# Tuning an antibody Fv against a Cytophagales acyl carrier protein

The starting design is an antibody Fv modelled against a largely helical patch of an acyl carrier protein from Cytophagales. All structures and effects here come from a prediction model, and none is confirmed by experiment.

Target sequence: MIVTNKAIEKEVIRIISRTKEIKPTRLQAEARLSQDFGFDTLDLVDIILELEKNFGITIPDEVPINTVGDFIDYVASNTMRAAC

Starting design: VH: EVKLHQSGAELVNPGASVKISCKAPGYISTSSWIEWVKQRPGHGLEWIGEIQPYRGETNYNEKFKDKATFTADTSSNTAYMQLSSLTSDDSAVYYCAKTFEMYWGQGTTVTVSS VL: DIELTQSPSSMYASLGERVTITCKASQDISIYLNWFQQKPGKSPKTLIYHADSLKDGVPSRFSGSGSGQDYSLIISSLEFEDMGIYYCLQQYSEQITFGGGTKLELK

Computed backbone of the complex, before any changes:
């Protein structure tokens, strides 16, 4: 399967949206997970586990994840596939 | 089946205010939003806005920004909508619903007398 | 605002018939479309959420399909209790918008 960077972004947003019940237009790249959505550690673990499962990747604890864009950037960097 | 329970019907005078309640079961998550919707014959359904009961965060449809005010009481799992300066155009059935599956309340009929 | 256009606005159908109702969005809403049913004097009842997810307790004769801008609600074999008005709504944007409804009547 060939996945573009934009397709990865769309799928990351969809997973966060479904996991935490947030309308996708609220999930802008600059949106802050704690300050704008009130996410605690358990909320972040829920999202991380779903992203790991869906993309077949590992998101280590030491990766700085503070915004929606941070999730998108990490997943894209670790699952990027060229369009054919 | 999850259901939201709304307060009963209101018959009110023009210019008055009314406060409608919407009680959710006690398992509403901190990320869940309560949507408020207006329904009148001939006008379809209109989104009034939403509140996140835990954080108190609100978003309003601009059309209703000066008409509706949302509040919530987390200890009772109850969201509220106050409608102010009532006119006959405010006579409608008002619903609350939970995002995303849209578990709907039973509706609250507001009738503004002439 | 994202406009939702339902078709048809009303229809007649016979018991056991396959019924299809459509909803077209004015822009790509991914999969964030719900279908709900409302009977006279009753509150809305959600049937389908996220385009094709059947809500718990809804009969399996209901199904949803679509993505992007084009969505359908399908009743595989119409039953008497399915009479009423069907609406779509979108939750892609924070401002929810609704279709105009489709009234389904017994032929």
């Amino acid at each position: 399967m060939i996945v573009t960077n934009k397709a990865i972004e769309k799928e990351v947003i969809r997973i966060i949206s479904r996991t935490k019940e947030i309308k996708p237009t609220r999930l802008q790249a600059e949106a802050r997970l704690s300050q704008d959505f009130g996410f605690d550690t358990l909320d972040l673990v829920d999202i991380i586990l779903e992203l790991e499962k869906n993309f077949g990747i590992t998101i280590p604890d030491e990766v700085p994840i503070n915004t929606v864009g941070d999730f998108i950037d990490y997943v894209a960097s670790n699952t990027m596939r060229a369009a054919c | 089946e999850v259901k939201l329970h709304q307060s009963g019907a209101e018959l009110v005078n023009p210019g008055a205010s009314v406060k409608i309640s919407c009680k959710a079961p006690g398992y509403i998550s901190t990320s869940s939003w309560i949507e408020w919707v207006k329904q009148r014959p001939g006008h379809g359904l209109e989104w009034i806005g939403e509140i996140q009961p835990y954080r108190g965060e609100t978003n309003y449809n601009e059309k209703f920004k000066d008409k509706a005010t949302f509040t919530a009481d987390t200890s009772s799992n109850t969201a509220y909508m106050q409608l102010s300066s009532l006119t006959s155009d405010d006579s409608a059935v008002y619903y609350c619903a939970k995002t995303f599956e849209m578990y709907w309340g039973q509706g609250t009929t507001v009738t503004v007398s002439s | 605002d994202i406009e939702l256009t339902q078709s048809p606005s009303s229809m007649y159908a016979s018991l056991g018939e396959r019924v299809t109702i459509t909803c077209k969005a004015s822009q790509d809403i991914s999969i964030y479309l719900n279908w709900f049913q409302q009977k006279p004097g009753k509150s809305p009842k959600t049937l389908i959420y996220h385009a094709d997810s059947l809500k718990d307790g809804v009969p399996s004769r209901f199904s949803g399909s679509g993505s992007g801008q084009d969505y359908s609600l399908i009743i595989s074999s119409l039953e008497f209790e399915d009479m009423g008005i069907y609406y779509c709504l979108q939750q892609y944007s924070e401002q929810i918008t609704f279709g105009g409804g489709t009234k389904l009547e017994l032929k």

Numbering runs sequentially along each chain, and antibody residues are labelled heavy or light.

At the centre of the site, heavy F100 lies against target E21, I22 and K23. Target E21 takes a hydrogen bond from heavy S32 and a salt bridge from heavy K98, while target K23 pairs with heavy E35 and E50. Target R26 meets heavy W33, E50 and E57, and heavy R55 reaches target F37. Light Y32 and Y92 both rest on target P24, and light D28 pairs with target K10.

Each round compares a mutation with the reference, the best design so far.

## Round 1: heavy F100R

Heavy F100R, in CDR-H3, sharply reduces predicted binding. The phenylalanine covers target E21, I22 and K23, whereas the arginine variant cannot be placed reliably. Trading a flat, nonpolar ring for a positive charge beside target K23 probably disrupts the centre of the site.

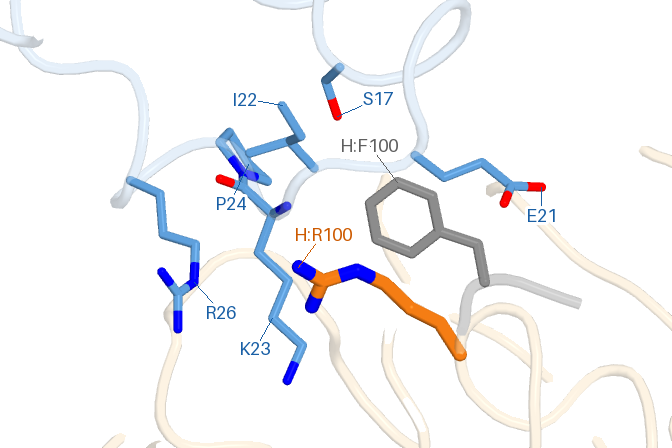
Heavy F100R laid onto the reference pose near target E21, I22 and K23, with the old side chain gray, the new one orange and target residues blue. Throughout, dashed lines are the polar contacts of just the one model drawn; the discussion ignores those that don't recur across predictions.

## Round 2: light D28S

Light D28S, in CDR-L1, underperforms in silico. The aspartate forms a salt bridge with target K10, but serine makes no lasting contact, and light Y32 also stops packing against target S17. The charge pair appears to contribute here.

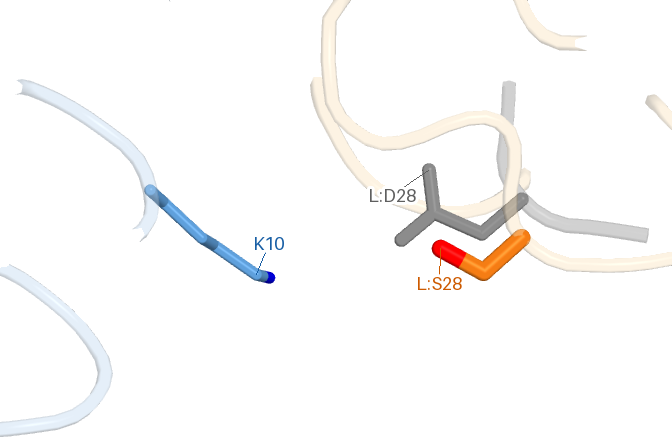
Light D28S beside target K10.

## Round 3: light Y32K

With light Y32K, also in CDR-L1, predicted binding is greatly reduced. The tyrosine hydrogen-bonds to target S17 and lies against both S17 and P24. Lysine yields no dependable pose, plausibly because a flexible, charged chain cannot replace a ring resting on proline.

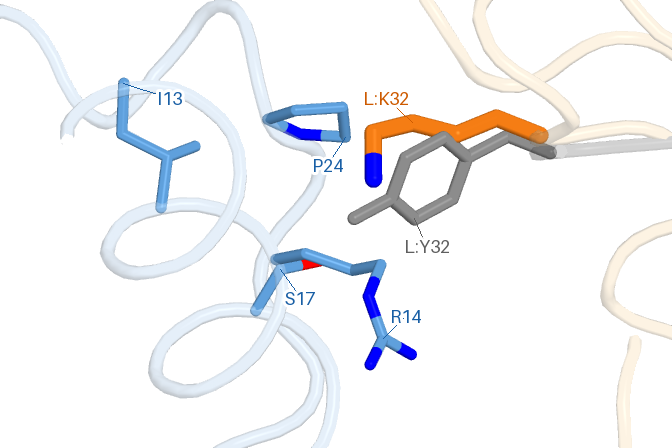
Light Y32K laid onto the reference pose near target R14, S17 and P24.

## Round 4: heavy E57L

Heavy E57L, in CDR-H2, improves predicted binding and joins the reference. The glutamate's salt bridge with target R26 gives way to leucine packing against target F37. Nearby, heavy R55 gains contact with target G38, including a hydrogen bond to its backbone, and a salt bridge with target D43. Light I31 loses touch with target R14.

A nonpolar side chain suits an aromatic neighbour, and that packing, along with the new contacts of heavy R55, seems to outweigh the lost charge pair.

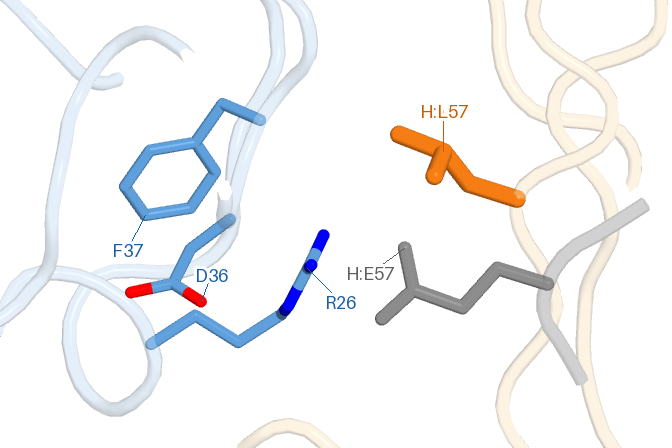
Heavy E57L with target R26, D36 and F37.

## Round 5: heavy S32D

The CDR-H1 mutation heavy S32D underperforms by a wide margin in silico. Serine hydrogen-bonds to target E21, whereas aspartate sets a negative charge beside it, and the salt bridge from heavy K98 to that glutamate disappears. Repulsion is the likely cause, and a gained pairing of heavy E50 with target R26 does not compensate.

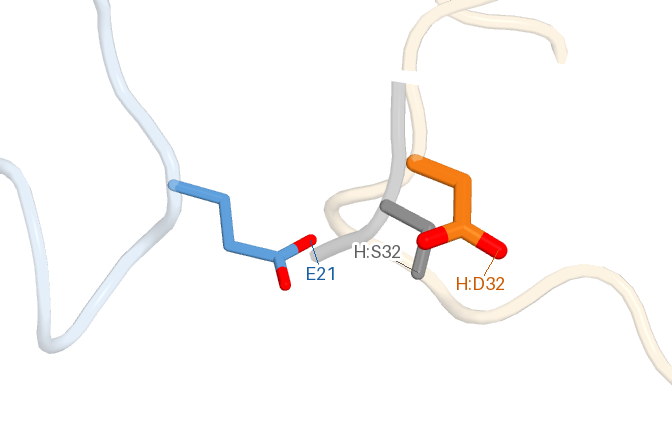
Heavy S32D beside target E21.

## Round 6: heavy F100Y

Heavy F100Y strongly reduces predicted binding. Tyrosine adds only a hydroxyl to the ring that covers target E21, I22 and K23, yet no trustworthy pose emerges. Taken with the arginine result, this suggests a snug site with little tolerance for extra length or polarity.

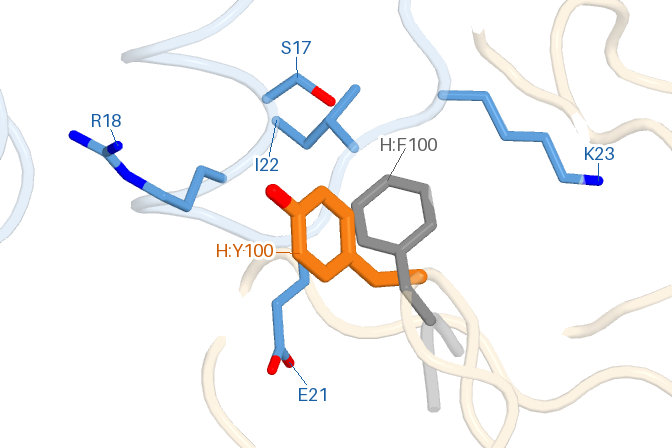
Heavy F100Y with target S17, R18, E21, I22 and K23.

## Round 7: light Y92E

Predicted binding falls steeply with light Y92E, in CDR-L3. Glutamate keeps the tyrosine's contact with target P24 and its backbone hydrogen bond with target T25, but no longer packs against T25.

Elsewhere, heavy R55 loses target D43, heavy L57 loses target F37, and light Y32 loses its hydrogen bond to target S17. New contacts, including heavy S31 with the backbone of target K20, do not make up for this. The ring may help set how the whole Fv sits.

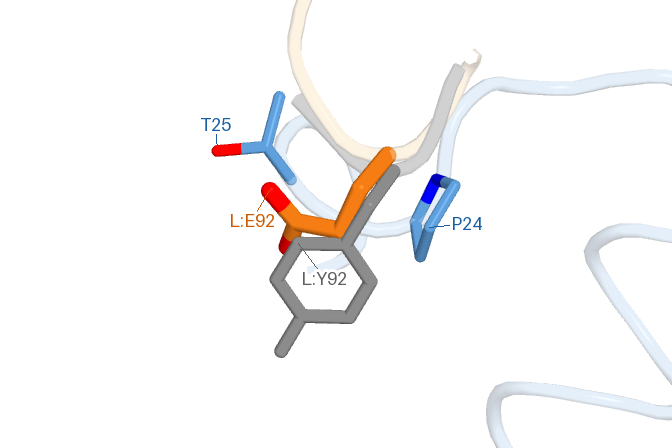
Light Y92E with target P24 and T25.

## Round 8: heavy R55K

Heavy R55K, in CDR-H2, outperforms the reference in silico and is carried forward with heavy E57L. Like arginine, lysine lies against target G38, hydrogen-bonds to its backbone and pairs with target D43. The only other change is a lost hydrogen bond between light H50 and target R18, so the contacts do not explain the gain.

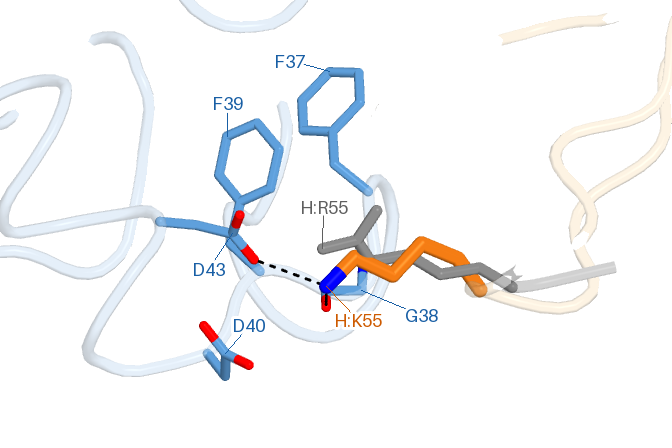
Heavy R55K with target F37, G38, D40 and D43.

## Round 9: heavy T99R

Heavy T99R, in CDR-H3, reduces predicted binding. Threonine only grazes target E21, while arginine hydrogen-bonds to its backbone and packs against target E21 and K23. However, it brings a positive charge near that lysine, heavy W33 loses target R26, and heavy K55 loses its hydrogen bond to target G38. These costs apparently exceed the value of the added contacts.

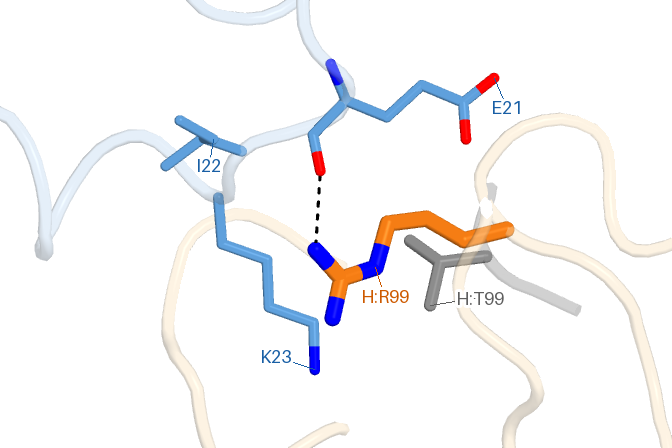
Heavy T99R with target E21, I22 and K23.

## Round 10: light S30D

Light S30D, in CDR-L1, leaves predicted binding essentially unchanged and is not kept. Serine has no stable partner, whereas aspartate forms salt bridges with target K10 and R14. Heavy W33 gains contact with target E21 and heavy K55 pairs with target D40, while light Y32 loses its hydrogen bond to target S17. The new charge pairs may do little more than repay the cost of displacing water.

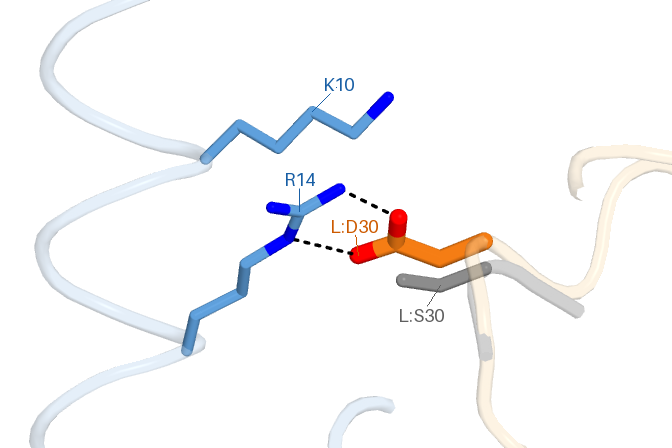
Light S30D with target K10 and R14.

## Round 11: heavy T99D

Heavy T99D underperforms severely in silico. Where threonine makes marginal contact with target E21, aspartate leaves the complex without a reliable pose, perhaps through repulsion between the acids. Since both charges fare worse than threonine, this position seems to prefer a small, neutral residue.

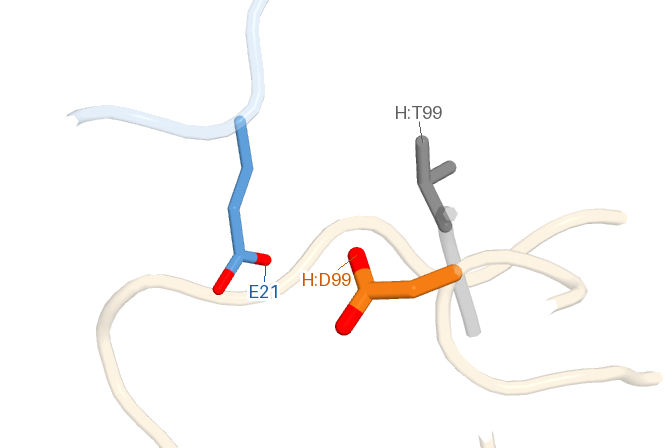
Heavy T99D laid onto the reference pose beside target E21.

## Round 12: light Y92S

Light Y92S brings a large reduction in predicted binding. Serine preserves the backbone hydrogen bond with target T25 but gives up the tyrosine's packing against target P24 and T25. Although light I31 regains target R14, the outlying losses at target D43, F37 and S17 mirror those seen with glutamate. The backbone bond alone appears insufficient to hold the Fv in position.

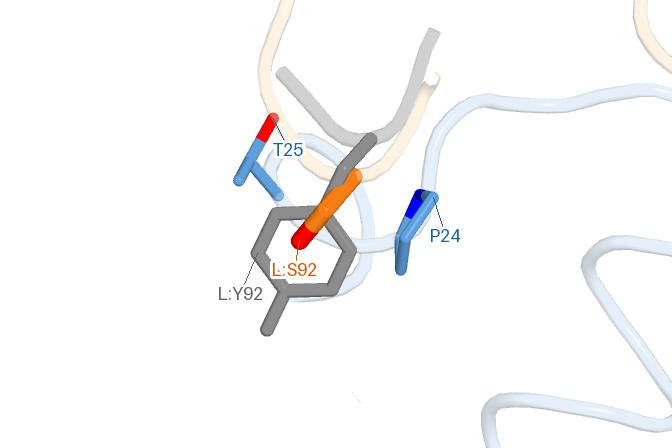
Light Y92S with target P24 and T25.

## Round 13: heavy L57Q

In silico, heavy L57Q underperforms the reference. Glutamine still touches target F37, as leucine does, and adds a hydrogen bond to the backbone of target D36. No lost contact accounts for the result, though a polar amide may be a poorer partner for the aromatic ring.

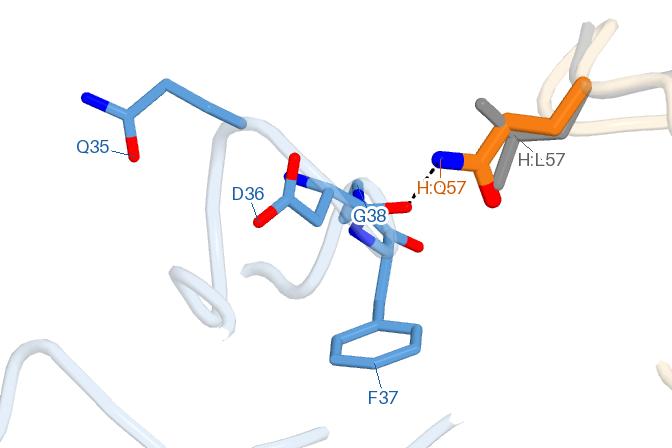
Heavy L57Q with target Q35, D36, F37 and G38.

## Round 14: light Y92D

Predicted binding is much reduced by light Y92D. The tyrosine's fit against target P24 and T25 gives way to an uncertain placement of the Fv. A short, charged side chain presumably cannot supply the broad surface of the ring.

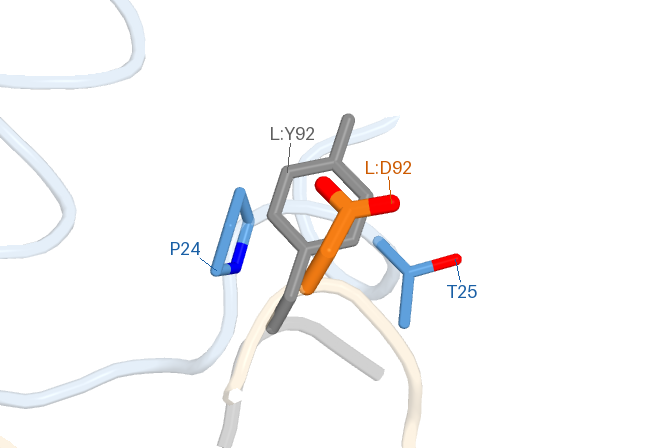
Light Y92D with target P24 and T25.

## Round 15: heavy N59K

With heavy N59K, in CDR-H2, predicted binding is improved, and the mutation joins heavy E57L+R55K in the reference. Asparagine hardly reaches target R26, whereas lysine packs against it despite their like charges. Heavy W33 gains contact with target I22 and heavy E50 pairs with target R26, though heavy E101 now lies near the similarly charged target E21.

The longer side chain probably adds useful packing, while neighbouring acids such as heavy E50 may soften the repulsion.

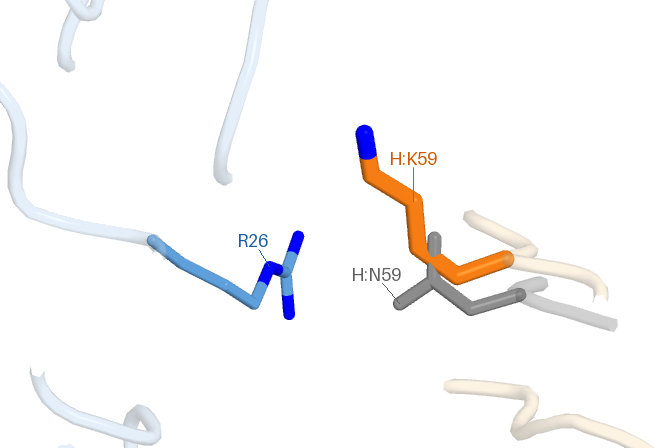
Heavy N59K beside target R26.

## Round 16: light Q91Y

Light Q91Y, in CDR-L3, greatly underperforms in silico. Both side chains only brush target K23 and P24, so direct contacts offer no explanation. In the other chain, heavy T99 replaces heavy S32 in hydrogen-bonding to target E21, heavy W33 loses target I22, and heavy K55 loses its hydrogen bond to target G38. The bulky ring may be shifting the surrounding loops.

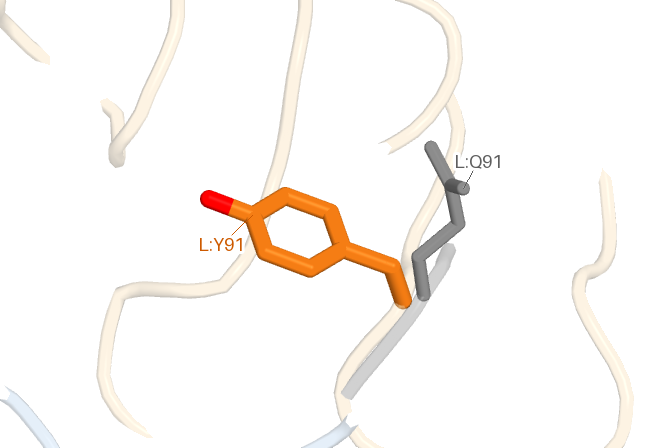
Close-up of light Q91Y, with no target residue near enough to be drawn.

## Round 17: heavy K55N

Heavy K55N reduces predicted binding sharply. Lysine engages target G38 and D43, but asparagine only skims target F37 and G38. Heavy T30 and S31 pick up contacts with target D43 and K20, respectively, while heavy S32 loses its hydrogen bond to target E21 and heavy W33 loses target I22. Asparagine likely lacks the reach and positive charge that lysine and arginine share.

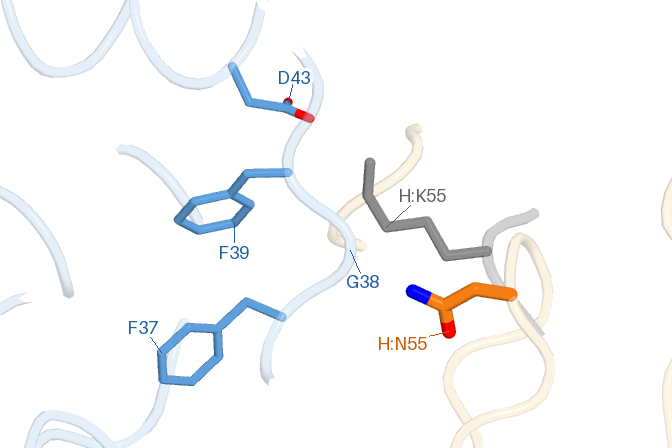
Heavy K55N with target F37, G38, F39 and D43.

## Round 18: light Y92R

Light Y92R falls far below the reference in silico. With arginine replacing the ring over target P24 and T25, no convincing pose is found. Acidic, small polar and basic replacements all fare poorly, which points to the tyrosine's shape and packing as the important features.

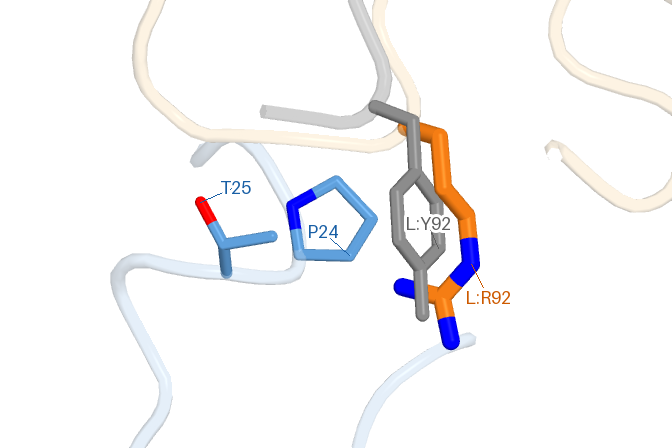
Light Y92R laid onto the reference pose near target P24 and T25.

## The final design: heavy R55K+E57L+N59K

The best design overall is heavy R55K+E57L+N59K, with all three mutations in CDR-H2. Its predicted binding is greatly improved over the start, and its interface is modelled with confidence.

Final design: VH: EVKLHQSGAELVNPGASVKISCKAPGYISTSSWIEWVKQRPGHGLEWIGEIQPYKGLTKYNEKFKDKATFTADTSSNTAYMQLSSLTSDDSAVYYCAKTFEMYWGQGTTVTVSS VL: DIELTQSPSSMYASLGERVTITCKASQDISIYLNWFQQKPGKSPKTLIYHADSLKDGVPSRFSGSGSGQDYSLIISSLEFEDMGIYYCLQQYSEQITFGGGTKLELK

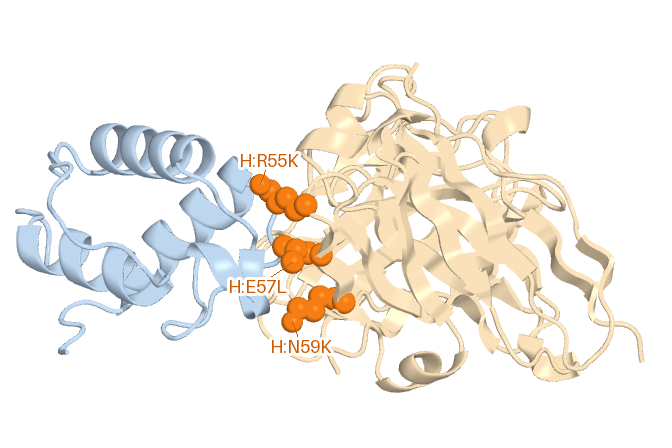
The whole final complex, with the target pale blue, the binder pale orange and the side chains of heavy R55K+E57L+N59K as orange spheres.

## What this target wants from a binder

The predictions favor an aromatic core over the target stretch from E21 to T25, with phenylalanine at heavy 100 and tyrosines at light 32 and 92. Around it, they favor complementary polar partners: heavy S32 and K98 for target E21, and light D28 for target K10. Heavy E35 and E50 pair with target K23 in both the starting and final designs, although neither is tested by mutation.

The predicted gains lie in CDR-H2. Heavy 55 does best with a long, positive side chain that reaches target G38 and D43, with lysine ahead of arginine. Heavy 57 prefers nonpolar leucine against target F37, and heavy 59 prefers lysine to asparagine alongside target R26.

The predictions argue against replacing the core rings, even by changing phenylalanine to tyrosine. They also disfavor new acids beside target E21, either charge at heavy 99, and a bulky ring at light 91. An added hydrogen bond or salt bridge does not by itself improve predicted binding, and the favored designs keep the central packing while refining the loop beside it.